# Substitutions in a minibinder against a Chloroflexota retroviral aspartyl protease

The target was a retroviral aspartyl protease from Chloroflexota.

Target sequence: MGTVYQTIEVGSLQGGAMIELETIVDTGAADSVMPSGVLAELGILPVEEISCTLADGSTVDWGYGSAMIRIDGRQWPCPVIFGPDDLESYLLGATTLEIFKLTVDPVNNQLRPVTTSRLGWGGSV

Starting binder sequence: DERAERARALAAALEAGLRREGREGFDDVLDIHLRAARRALRSAPSEERRRRLRNSPYARELRAAMGDREDEYVLGEEQ

Backbone model:
Amino acid sequence: MGTVYQTIEVGSLQGGAMIELETIVDTGAADSVMPSGVLAELGILPVEEISCTLADGSTVDWGYGSAMIRIDGRQWPCPVIFGPDDLESYLLGATTLEIFKLTVDPVNNQLRPVTTSRLGWGGSV
Amino acid sequence: DERAERARALAAALEAGLRREGREGFDDVLDIHLRAARRALRSAPSEERRRRLRNSPYARELRAAMGDREDEYVLGEEQ
Repeated sequence: MGTVYQTIEVGSLQGGAMIELETIVDTGAADSVMPSGVLAELGILPVEEISCTLADGSTVDWGYGSAMIRIDGRQWPCPVIFGPDDLESYLLGATTLEIFKLTVDPVNNQLRPVTTSRLGWGGSV
Repeated sequence: DERAERARALAAALEAGLRREGREGFDDVLDIHLRAARRALRSAPSEERRRRLRNSPYARELRAAMGDREDEYVLGEEQ
């Protein structure tokens, strides 16, 4: 299975211009992760810090907040984690997928709609 | 301040979503936000940070935006 990409728009909850970002879908990440500098340029600042567990089991304290995310003409506020400025990839996490009712289609390496809210549609496609 | 303004913007954005997608769609998104907020509280790096998250202006505005479901957030984390 190849890397699944999704272009999203991100902007401040207070309005203003949104920018397009190409993200990598990472269902192993609970929350979306984006570079702090990119979020700051949009006026999106952390409200608190949380402890994040990395793949190697170590923990780091990173910023946490909310951003407006638009996918396919629908937009919702979503939680985001403020990753380091040198983060090379923008991660689209499971919580954002759930908000937009999207799931991974591993055959076509793309996202597709879930047919019912609050359920994964893994067995019926 | 800027935190309070961002929290009010969150409430306004959720209300706009309610108008667009209706009550069932809004409740689904609200439940997801509640779950994410509870996860953030559990992930706080210390008891002091957990207390600050729970009592932050952002948390207060998020609870207010939840309306009659406000107690689900507070009661779940303060018990």

All structures and binding outcomes described here were predicted, and none came from measurement.

## R49K

R49, in binder helix 3, lay against target E49 and formed a salt bridge with it. The lysine candidate ranked better than the starting design and became the baseline. K49 paired with target D61 instead, and binder P45 gained contact with target S51. The shorter cation may have fitted this acidic patch more comfortably.

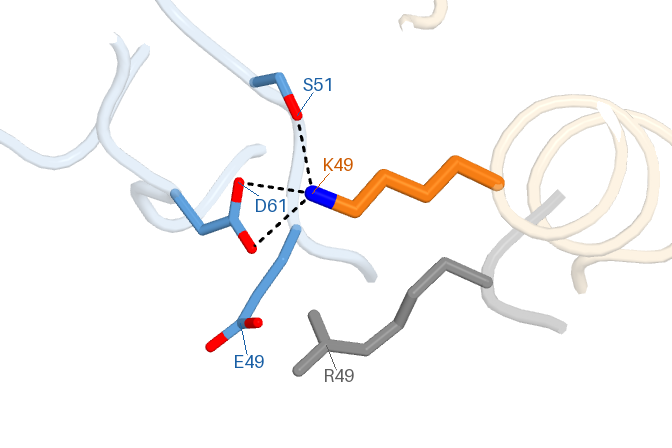
R49K, with the old side chain in gray, the new one in orange, and target E49, S51 and D61 in blue. Throughout, dashed lines are the polar contacts of just the one model drawn; the text goes by what most predictions agree on, which may be fewer bonds.

## A13L + R20M

In binder helix 1, A13 rested on target L13 and P77, while R20 touched target Q75 and hydrogen-bonded to its backbone. The predicted effect was strongly negative, and the baseline stood. The candidate could not be placed reliably on the target. Leucine may have overfilled a tight space, and methionine cannot replace arginine's hydrogen bond, but the two effects were not separated.

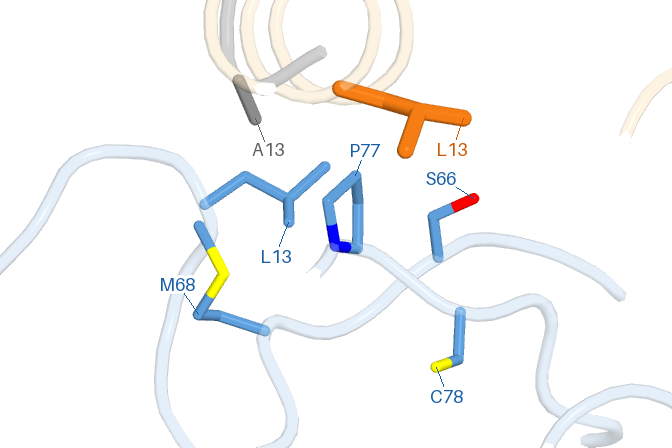
A13L, overlaid on the earlier design's pose, with target L13, S66, M68, P77 and C78.

## R3E + L53D

Binder R3, in helix 1, formed a salt bridge with target E48 and a hydrogen bond to the target V47 backbone. Binder L53, in helix 3, also touched E48. The candidate ranked far worse and was dropped. Neither new residue held a stable contact, and the bridge from binder K49 to target D61 disappeared. The acidic target strand probably repelled the added carboxylates.

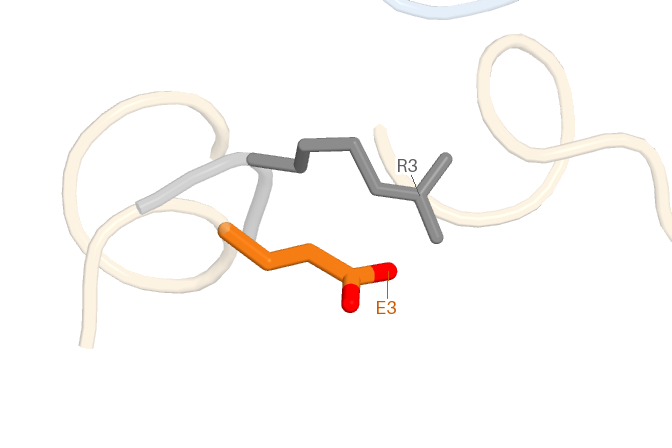
R3E, with the old binder overlaid on the new pose and no target residue near enough to draw.

## Y58F

Y58, in binder helix 4, contacted target V47 and Y64 and hydrogen-bonded to target S66. Removing its hydroxyl left the ranking essentially unchanged, so tyrosine stayed. F58 lay against target V47 and S66 without the hydrogen bond, suggesting that this bond contributed little or was offset by shifts elsewhere.

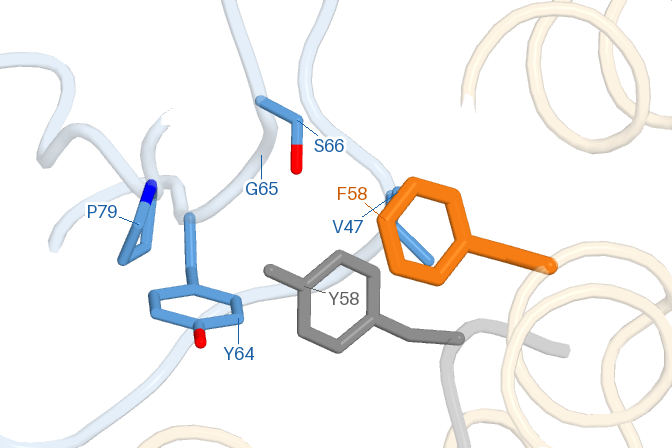
Y58F beside target V47, Y64, G65, S66 and P79.

## R3K + V29A

Binder R3 engaged target E48 and the V47 backbone, while V29, in binder helix 2, sat on target W76 and I99. The modelled interface improved, and both substitutions were kept. K3 only grazed V47, whereas A29 retained valine's partners. Binder I32 gained target P79 and T95, and binder H33 moved its hydrogen bond from the target P77 backbone to S66. Alanine may have let helix 2 settle closer, although its effect was not isolated.

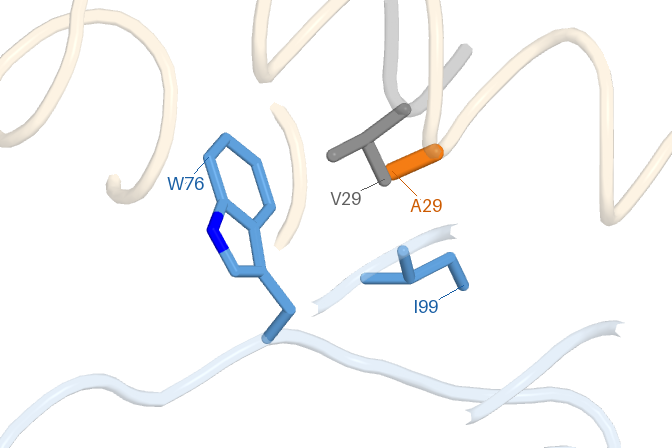
V29A beside target W76 and I99.

## E21Q

E21, in binder helix 1, formed a salt bridge with target R74 and both touched and hydrogen-bonded to target W76. With glutamine, the candidate was predicted to bind more weakly and was set aside. Q21 still touched both residues and bonded to the target Q75 backbone, but the salt bridge and W76 hydrogen bond were gone. Since the two side chains are similar in size, the carboxylate probably mattered.

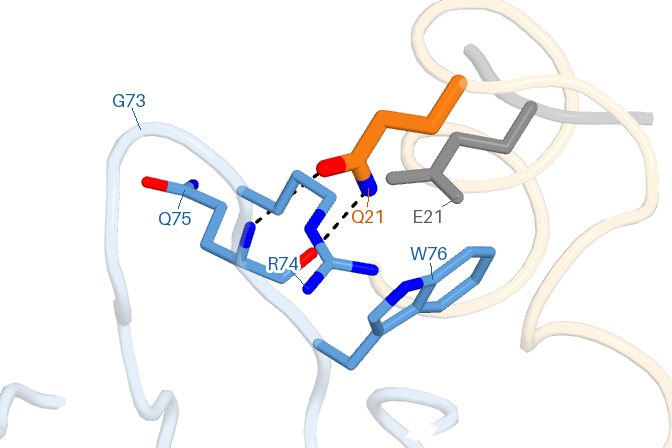
E21Q with target G73, R74, Q75 and W76.

## R20D + E21S

Binder R20 hydrogen-bonded to the target Q75 backbone, and neighbouring E21 engaged target R74 and W76. By the model, this candidate was far less likely to bind, and it was discarded. D20 had no lasting contact, and S21 merely rested on W76. Aspartate cannot donate arginine's hydrogen bond and serine carries no charge, so the loss of both polar anchors was a plausible cause.

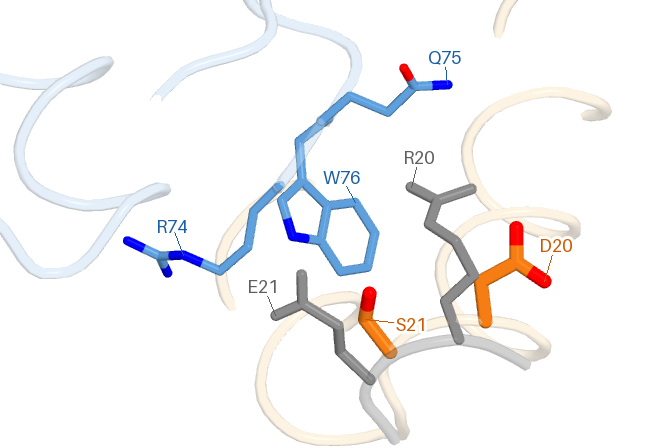
R20D + E21S with target R74, Q75 and W76.

## A13P

Binder A13 faced target P77 from within helix 1. Proline ranked far worse and was not adopted. No dependable bound arrangement emerged. Proline lacks the amide hydrogen needed for helical bonding, so it probably distorted the helix where it closely approached the target.

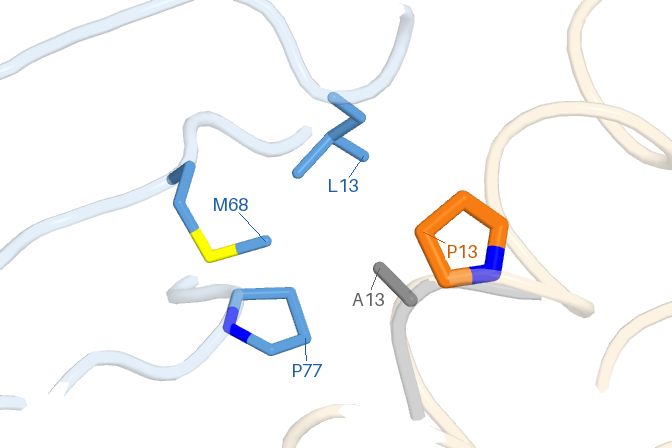
A13P, overlaid on the earlier design's pose, with target L13, M68 and P77.

## D28R

D28, in binder helix 2, formed a salt bridge with target K101. Reversing the charge had a positive predicted effect, and R28 entered the baseline. It hydrogen-bonded to the backbone of target E98 and I99 and lay against both, as well as K101. Arginine suits exposed backbone carbonyls, and these gains apparently outweighed the lost bridge and the nearby positive charges of target R74 and K101.

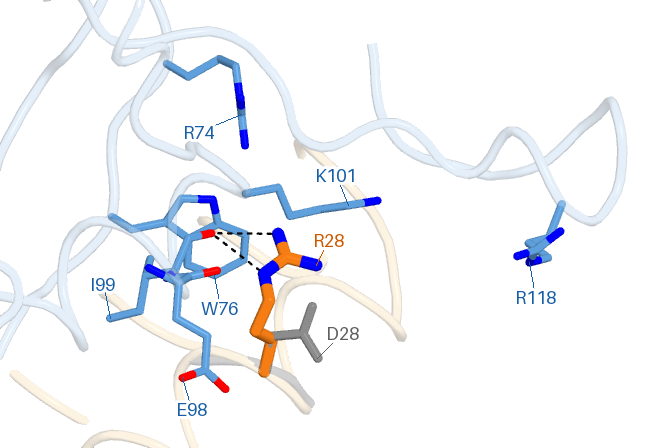
D28R with target R74, W76, E98, I99, K101 and R118.

## E5V + A13V

In binder helix 1, E5 brushed target Q14 and A13 sat on target P77. The pair ranked far below the baseline and was rejected. The prediction gave no trustworthy placement of the binder. Branched valine is bulkier than alanine and less suited to helices, which could explain trouble at position 13, though E5V may have contributed.

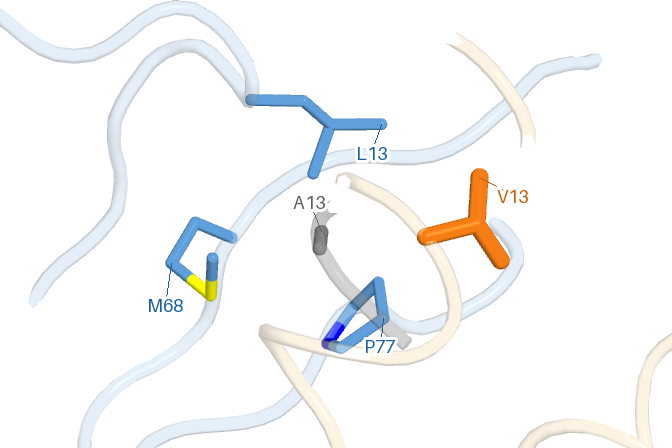
A13V, overlaid on the earlier design's pose, with target L13, M68 and P77.

## L14I + A37Q

Binder L14, in helix 1, contacted target P77, and binder A37, in helix 2, lightly touched target Y64. The modelled interface deteriorated, so neither substitution was kept. I14 scarcely reached P77, Q37 remained marginal, and binder R28 lost its contacts with target E98. Isoleucine's branching near the backbone may have loosened the fit, but a cost from glutamine could not be excluded.

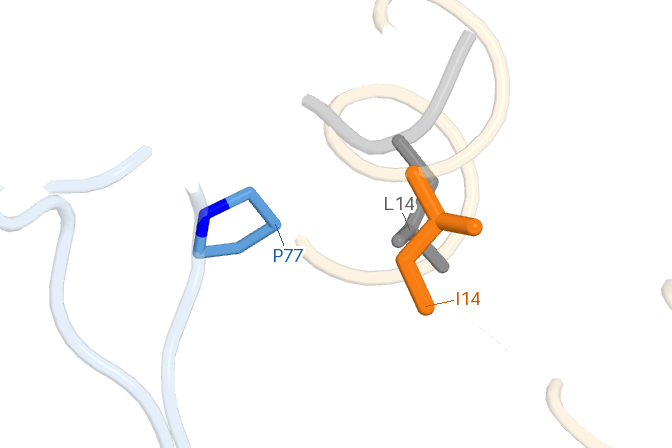
L14I beside target P77.

## G25A + Y58Q

G25, in binder helix 2, only skimmed target W76, while binder Y58 lay on target V47 and Y64. This candidate was predicted to bind more tightly and replaced the baseline. A25 settled against W76, as did binder L14. Q58 kept the V47 contact and hydrogen-bonded to target Y64 and S66. The benefit could have come from alanine's methyl group and helix preference, glutamine's polar bonds, or both.

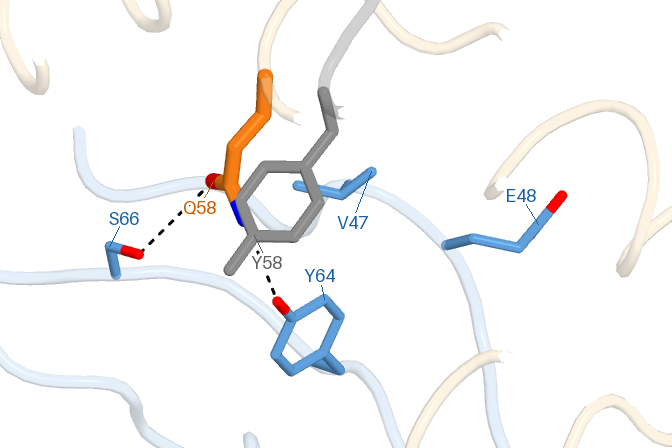
Y58Q with target V47, E48, Y64 and S66.

## A40K

Binder A40, in helix 2, rested against target Y64. Lysine made the candidate much less likely to bind, by the model, and alanine stayed. K40 formed a salt bridge with target D31 and touched target I50 and Y64, but binder A9, A29 and H33 lost packing against target L13, I99 and P77, respectively. The long side chain seemed to displace the binder from its nonpolar contacts.

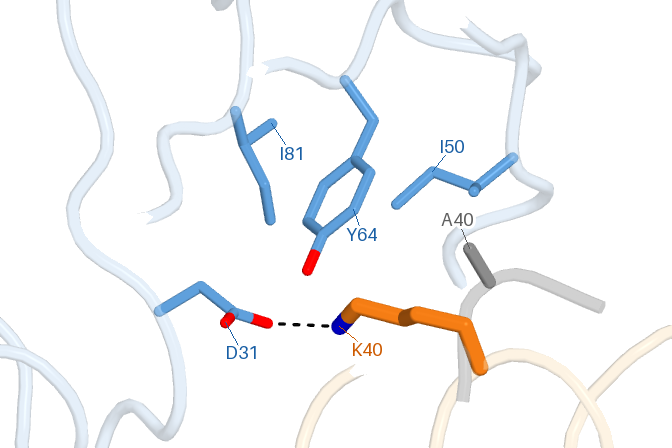
A40K with target D31, I50, Y64 and I81.

## E5A

Binder E5 made only glancing contact with target Q14. The alanine candidate ranked worse and was not carried forward. A5 was equally peripheral, while distant binder S43 lost its backbone hydrogen bond to target S51, and binder P45 parted from target I50 and D61. The local contacts did not explain the result.

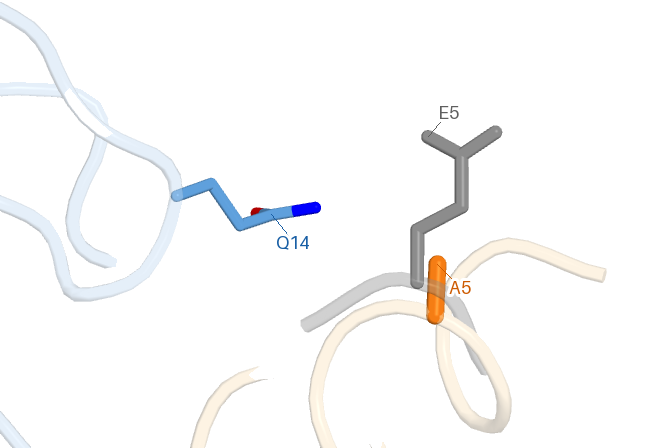
E5A beside target Q14.

## L18I + Q58S

Binder L18, in helix 1, grazed target W76, while binder Q58 touched target V47 and bonded to target Y64 and S66. The predicted effect was negative, leaving the baseline in place. I18 had no persistent contact, and S58 lost the hydrogen bonds and hardly reached V47. Serine was probably too short, although L18I may have shared the cost.

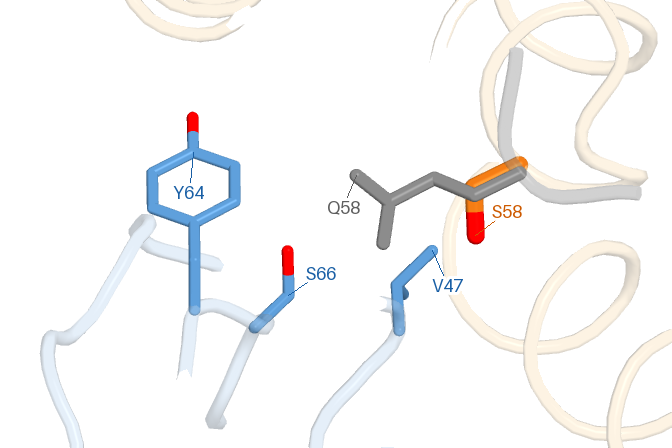
Q58S with target V47, Y64 and S66.

## E5L + L14W

Binder E5 lay at the edge of target Q14, and binder L14 sat against target W76 and P77. The modelled interface deteriorated sharply, and the pair was dropped. Both new residues kept the same partners, but binder A25 lost target W76 and binder R6 lost target L45. Tryptophan may have crowded its neighbours, though E5A had shown that removing the glutamate could itself be costly.

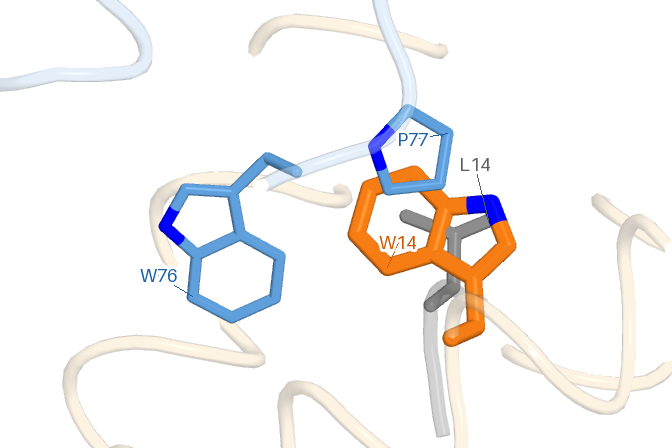
L14W beside target W76 and P77.

## R39K + L53V

R39, in binder helix 2, formed a salt bridge with target D31, and binder L53 contacted target E48 and Y64. Weaker binding was predicted, so the baseline was retained. K39 preserved the bridge and added target I50, whereas V53 lost Y64. The backbone bond between binder S43 and target S51 also disappeared. Valine's shorter reach was a plausible cause, but neither substitution was tested alone.

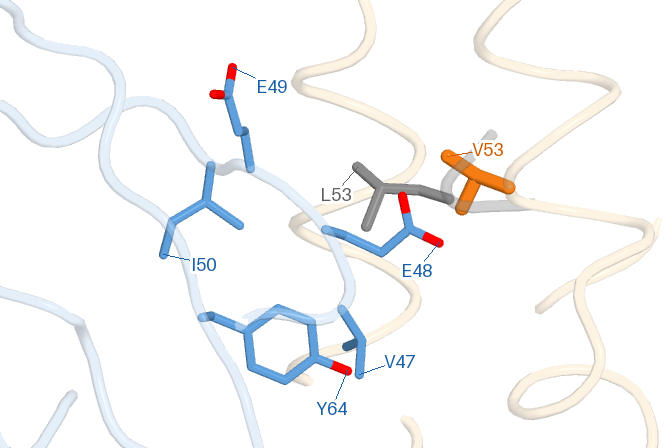
L53V with target V47, E48, E49, I50 and Y64.

## R28Y + A40D

Binder R28 bonded to the backbone of target E98 and I99 and touched target K101, while binder A40 faced target Y64. The candidate ranked far worse and was discarded. Y28 kept the hydrogen bond to E98 but not to I99. D40 bonded to Y64 but sat near the like charge of target D31. Repulsion may have compounded crowding at position 40, where lysine had also fared poorly, and Y28 may have added to the loss.

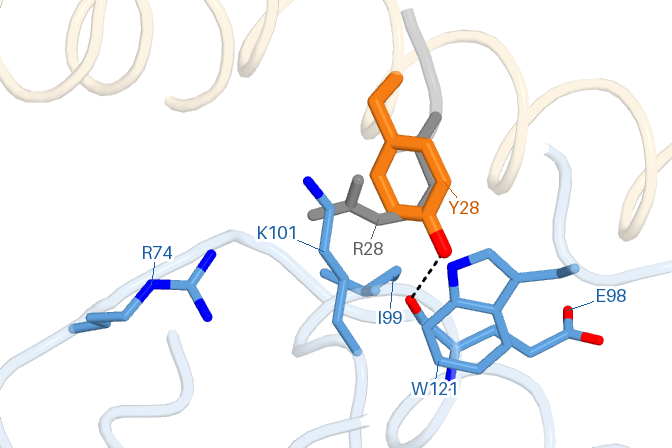
R28Y with target R74, E98, I99, K101 and W121.

## Final design: R3K + G25A + D28R + V29A + R49K + Y58Q

The last baseline was the best design overall. It ranked far better than the start, and its interface was predicted with confidence. In this model, binder K49 paired with target E49 rather than D61, so its earlier change of partner did not persist.

Final binder sequence: DEKAERARALAAALEAGLRREGREAFDRALDIHLRAARRALRSAPSEEKRRRLRNSPQARELRAAMGDREDEYVLGEEQ

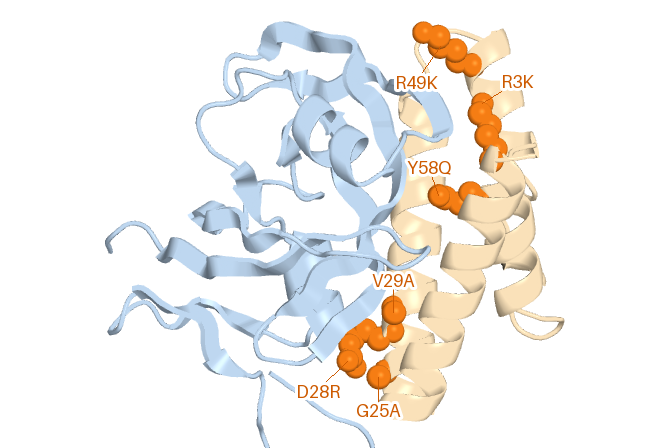
The final complex, with the target in pale blue, the binder in pale orange, and side chains that differ from the start as orange spheres.

## What the predictions favored

The predictions favored a close nonpolar fit over target L13, W76, P77 and I99, supplied by binder L10, A13, L14, A25, A29 and I32. Alanine suited binder positions 13 and 40, where every candidate with a replacement ranked far worse. It also appeared in favorable pairs at positions 25 and 29, while leucine remained the preferred residue at 14.

Around this patch, the favored binder had a carboxylate at 21 for target R74 and W76, arginines at 20 and 28 for the target backbone, and cations at 35, 39, 49 and 52 for target E98, D31, E49 and E48, respectively. Binder S43 bonded to the target S51 backbone, and binder L53 spanned target E48 and Y64. Binder position 58 appeared to need enough length to reach target V47, with glutamine also supplying hydrogen bonds.

The predictions disfavored bulk at binder positions 13, 14 and 40, proline at 13, acids facing target E48, and loss of binder E21 or, for unclear reasons, E5. Several of these preferences rested on paired substitutions and remained tentative. A new salt bridge did not ensure a better ranking when the surrounding packing was lost.